A binding site that combines helices with an extended loop, and mixes aromatic and aliphatic side chains with charged ones, poses a twofold chemical problem: a partner must bury nonpolar surface while compensating the polar groups it deprives of water. The DUF3144 domain-containing protein from Xanthomonadaceae presents such a site, approached here with a 65-residue minibinder. All structures and outcomes are computed rather than measured, with each substitution judged by how a predictive model scores the interface.

The target sequence is: MSQQDTPAPGTVGTPLDPAFFDCVNQYLELTNKHAQQHGLKRTSIAALYAAARFNAHVYLSVEGDAAAARSEFLDYMTTLYRRMLNEHLDGLGQERNIAVGESELAAEYAALQAAQAAAANADKPE

The starting binder sequence is: SSERFSEQELLEFASELAQKLSEEEYLEVIRRVREEGEDSEEGRRLRRALLQVYFFNKLFRRWFQ

Each mutant is compared with the baseline, the best design up to that point, and its substitutions are carried forward only if it replaces that design.

The first mutant, Y54->V, alters helix 3 of the binder. Because the starting design cannot be placed reliably on the target, none of its residues has assignable contacts. The mutant is inferior by the score. Its placement is also uncertain, so contacts cannot explain the cost of removing the aromatic ring.

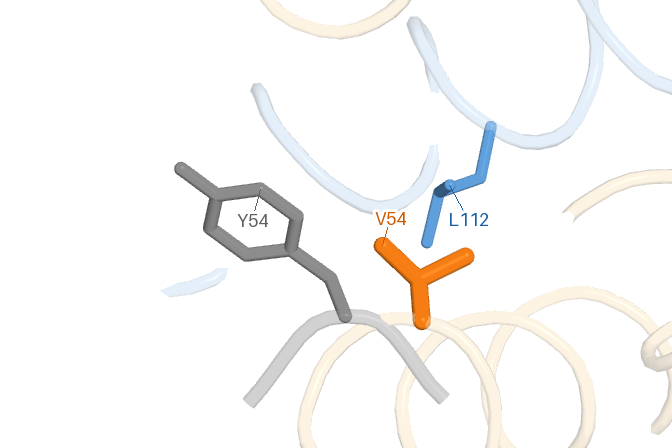
Y54->V near target L112, with the old binder overlaid on the new pose; close-ups show the old side chain in gray, the new in orange and target residues in blue. In every panel, a dashed line is a polar contact in that particular model; the text follows the consensus of the predictions, so the two can differ.

N57->D exchanges a helix 3 amide, its partners unknown, for a carboxylate of similar shape. The score is essentially unchanged, and no dependable binding mode emerges.

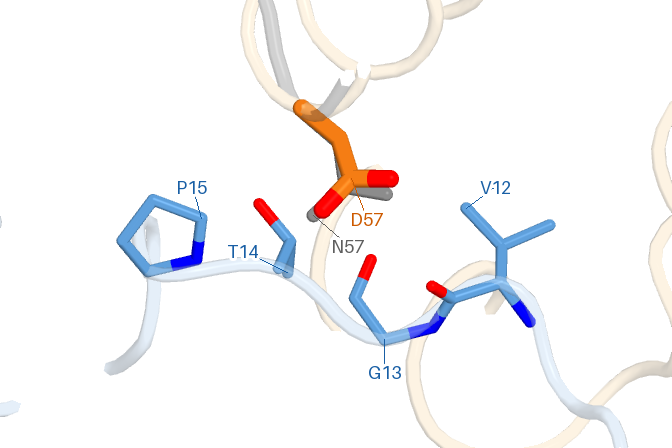
N57->D with target V12, G13, T14 and P15.

S15->R/N57->T replaces a serine in helix 1 and that same asparagine, both without defined contacts. The calculation disfavors the pair. The complex remains unresolved, and the effects of the long cation and the branched threonine cannot be separated.

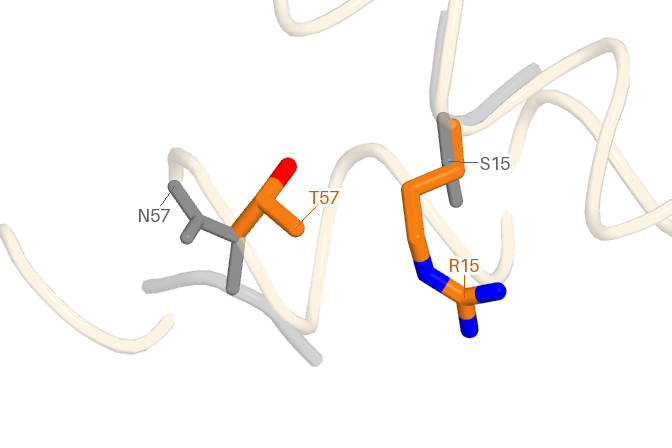
S15->R/N57->T, with the old binder overlaid on the new pose and no target residue near enough to draw.

E28->P replaces a helix 2 glutamate of undetermined role. Predicted binding is weaker. There is still no trustworthy interface to inspect, but proline lacks a backbone amide hydrogen and may disrupt the helix.

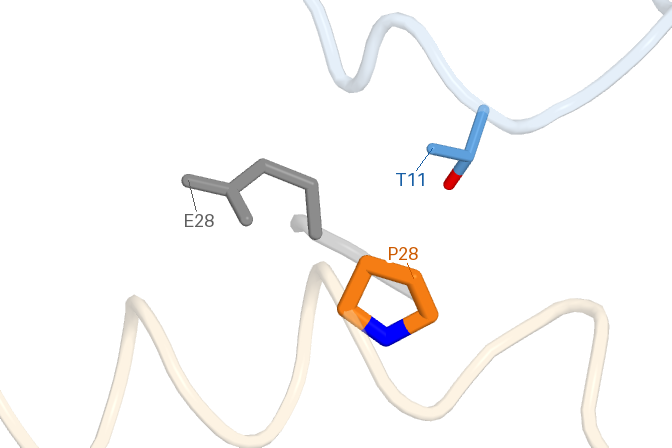
E28->P near target T11, with the old binder overlaid on the new pose.

R48->K trades one cation for another in helix 3, where the arginine has no established partner. The calculation scarcely distinguishes them, and the binder's position stays uncertain.

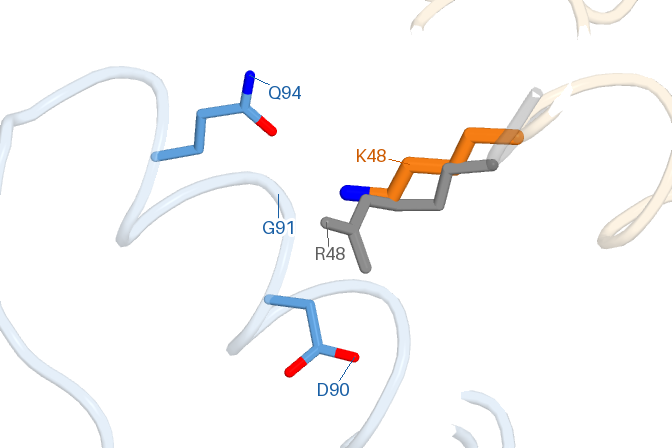
R48->K with target D90, G91 and Q94.

F56->S removes a helix 3 phenyl ring whose contacts are likewise undefined. This is predicted to destabilize the complex. Loss of nonpolar surface is a plausible cause, although no reliable structure confirms it.

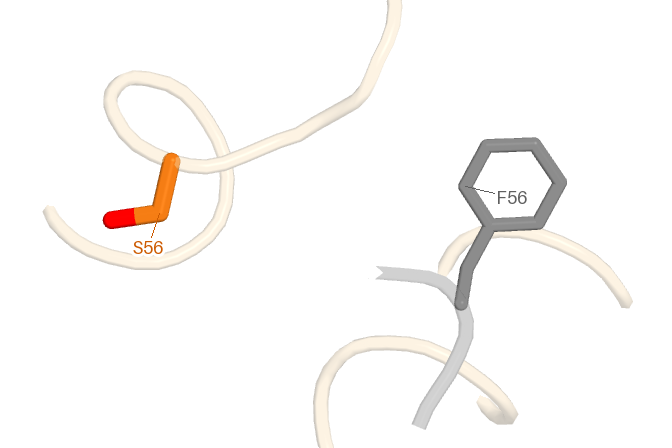
F56->S, with the old binder overlaid on the new pose and no target residue within drawing range.

Q8->L/Q52->N replaces glutamines in helices 1 and 3, neither with a known partner. The mutant is superior by the score and becomes the baseline. The binder now adopts a credible pose, in which its L8 rests against target F21 and its N52 against target E87. Leucine suits an aromatic neighbor, and the shorter amide may fit more readily beside the glutamate, but neither substitution can be credited alone.

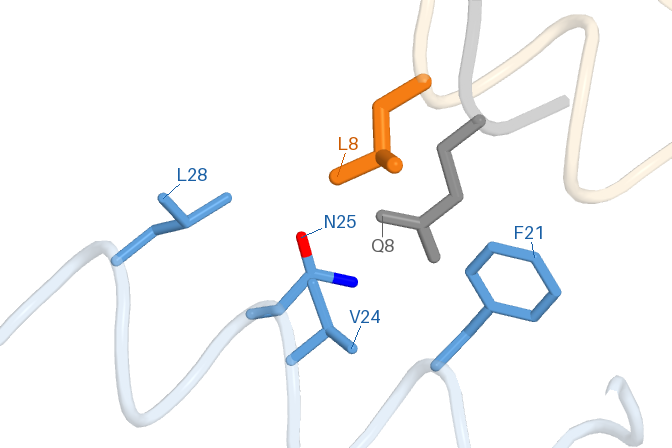
Q8->L with target F21, V24, N25 and L28.

L51->Y enlarges a helix 3 leucine that lies against target Y109. Predicted binding is about the same, and leucine is retained. The tyrosine reaches target L112 as well as Y109, while binder R4, R34 and N52 gain hydrogen bonds to the target's E95 backbone, Q116 and Y109, respectively. Additional contacts evidently need not yield a net benefit.

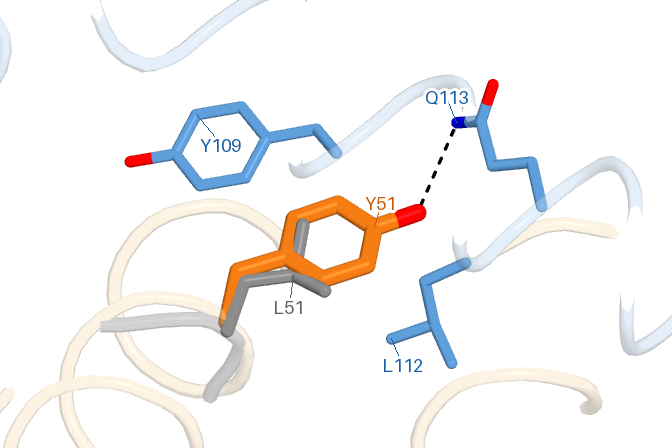
L51->Y with target Y109, L112 and Q113.

R34->H replaces a helix 2 arginine that packs against target Q113 and hydrogen bonds to it. The calculation strongly favors this mutant, which becomes the baseline. Histidine preserves both interactions. Elsewhere, binder R47 gains a hydrogen bond to Q113, binder E7 meets target H88, and binder L59 shifts its packing from target Y76 to R83. Binder F56 and F60 lose contact with target E87 and F20, respectively. The compact, mostly neutral imidazole may let R47 approach Q113 with less crowding and repulsion, although the contacts only partly explain so large a gain.

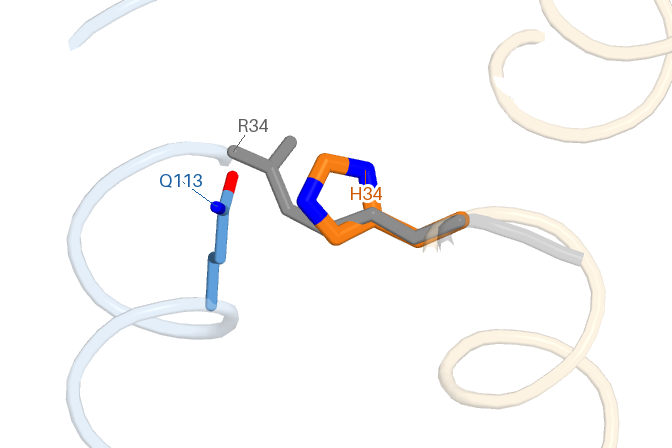
R34->H with target Q113.

E12->Q neutralizes a helix 1 glutamate that touches target F21. The mutant is predicted to bind more tightly and is carried forward. Glutamine keeps that contact, binder L8 settles against F21 again, and binder N57 gains a hydrogen bond to target T14. An amide is probably cheaper to desolvate beside a phenyl ring than a carboxylate is.

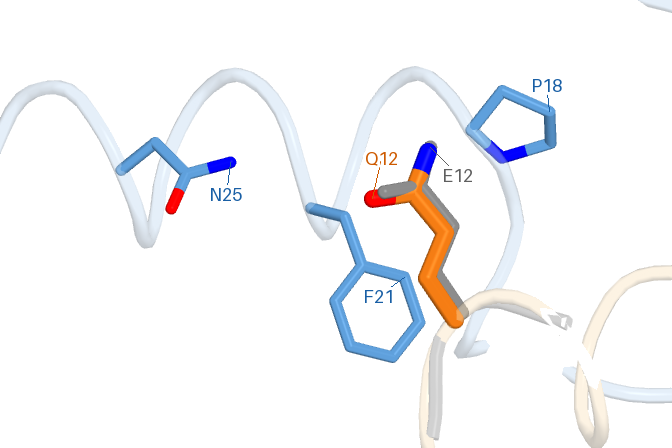
E12->Q with target P18, F21 and N25.

S6->A/A18->V changes a loop serine that grazes target E95 and a helix 1 alanine that grazes target T11. The result is inferior by the score. Both new side chains remain peripheral, A6 near target E95 and V18 near target L16. Binder Q12, S15 and E16 gain contacts with target D22, D17 and P18, but S15 loses its packing and hydrogen bond with target L16, and binder E7 leaves target L92. Helix 1 may have shifted unfavorably, though either substitution could be responsible.

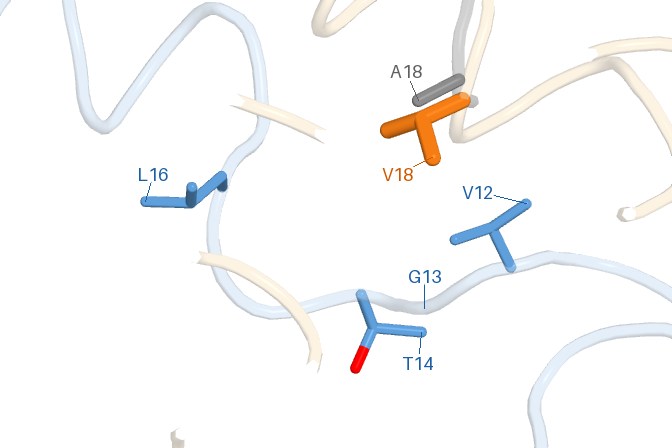
A18->V with target V12, G13, T14 and L16.

R48->Y replaces an arginine that now forms a salt bridge with target D90 and a hydrogen bond with target Q94. The mutant is predicted to bind more weakly. Tyrosine hydrogen bonds to target D90 and S103 and packs against D90 and Y109, while binder L8 loses target F21. A neutral phenol probably cannot replace the ion pair. The earlier tolerance of lysine fits a preference for positive charge, although that comparison lacked a reliable pose.

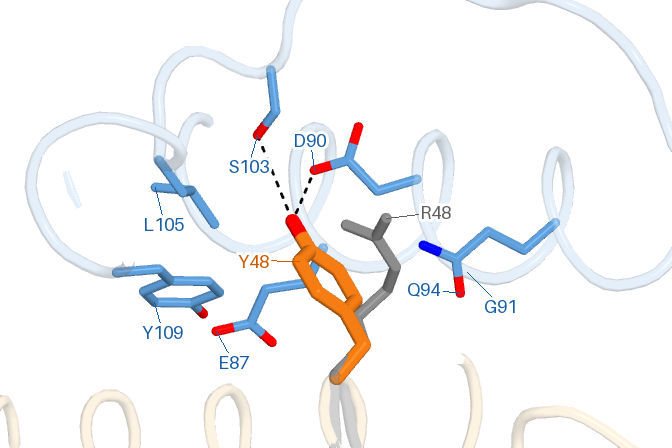
R48->Y with target residues including D90, Q94, S103 and Y109.

Q19->Y alters a helix 1 glutamine that contacts T14 and D17 in the target's N-terminal loop. The substitution is predicted to stabilize the complex and joins the baseline. Tyrosine lies along target P15, L16, D17 and P18. Binder Y54 and F60 gain packing with target V12 and T14, and the hydrogen bond from binder N57 to T14 now links the two backbones. Binder S15 and F60 give up packing with target L16 and P15. Aromatic rings associate well with proline, so the tyrosine may help seat this loop against the binder.

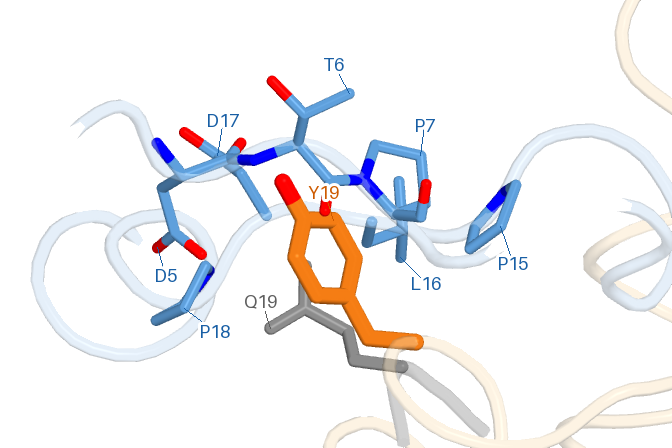
Q19->Y with target residues including P15, L16, D17 and P18.

S6->T adds a methyl group to the loop serine at the fringe of target E95. The calculation is indifferent, so serine stays. Threonine makes the same marginal contact, suggesting that this position contributes little directly.

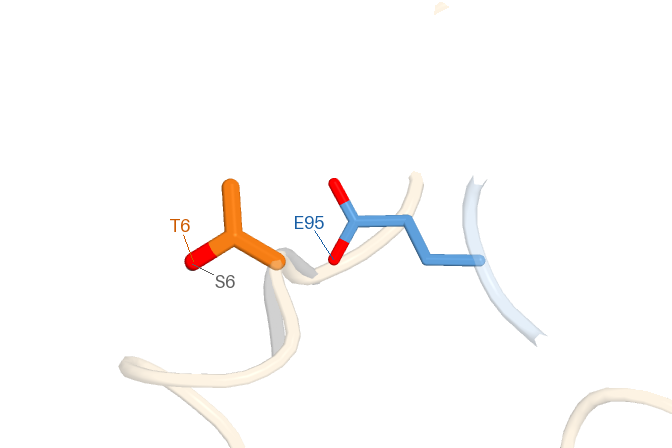
S6->T with target E95.

L51->W puts an indole in place of the leucine resting on target Y109. Predicted binding is far weaker. Tryptophan touches target Y109, L112, Q113 and Q116, and some contacts form elsewhere, but binder E23 loses its backbone hydrogen bond to target G10 and its packing with V12, and binder L27 separates from target L112. Since tyrosine was tolerated in an earlier baseline, the larger indole may exceed the available space and displace helix 2.

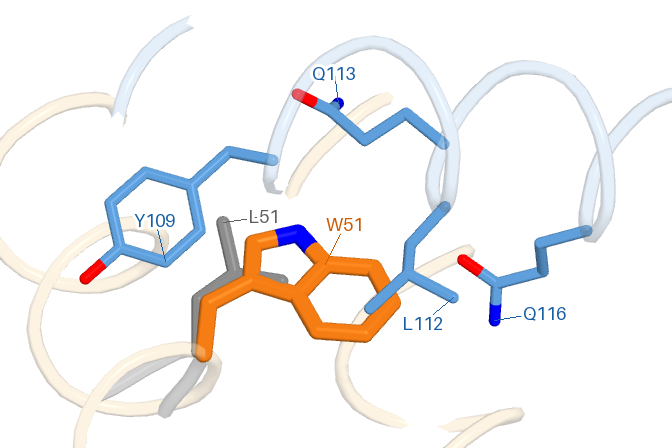
L51->W with target Y109, L112, Q113 and Q116.

F55->R replaces a helix 3 phenylalanine nestled among target R83, E108, Y109 and L112. This mutant is disfavored by the calculation. Arginine forms a salt bridge with E108, but approaches the like-charged R83 and no longer packs against Y109 or L112. Target L112 also exchanges binder L27 for L51. Repulsion and lost nonpolar burial probably outweigh the new ion pair.

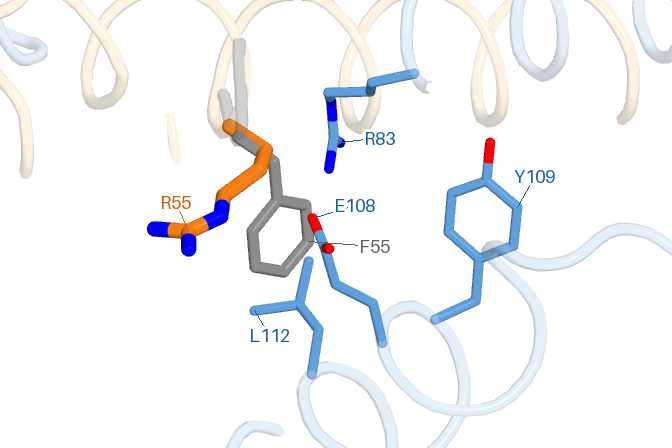
F55->R with target R83, E108, Y109 and L112.

The best design overall carries Q8->L/E12->Q/Q19->Y/R34->H/Q52->N. It is far superior to the start by the score, and its interface is predicted with confidence.

Its sequence is: SSERFSELELLQFASELAYKLSEEEYLEVIRRVHEEGEDSEEGRRLRRALLNVYFFNKLFRRWFQ

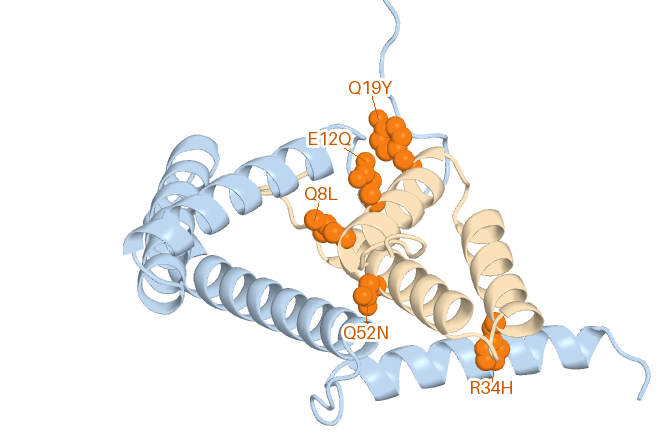
The final complex, with the target in pale blue, the binder in pale orange and side chains that differ from the start as orange spheres.

The predictions favor a binder that offers uncharged side chains to target F21, as L8, L11, Q12 and S15 do, and an aromatic ring at position 19 along the target's P15 to P18 loop. Binder E23 and N57 hold the preceding stretch of that loop through backbone hydrogen bonds, and binder Y26 and Y54 cover target V12. Among the polar contacts, the calculation prefers histidine to arginine at position 34 beside target Q113, and a cation at 48 opposite target D90. Binder N52, tested only together with L8, hydrogen bonds to target Y109.

Around target Y109 and L112, the favored arrangement is a moderately sized hydrophobic residue at 51 and phenylalanine at 55. Binder F56, L59, W63 and F64 cover a largely nonpolar surface including target F73, Y76, L80 and M84, while binder R45 and R62 pair with acidic residues, although of these positions only 56 was varied. The predictions argue against proline within helix 2, small replacements for the rings at 54 and 56, tryptophan at 51, and a cation at 55 beside target R83. They reward side chains that match their surroundings in size and charge more consistently than those that simply touch more of the target.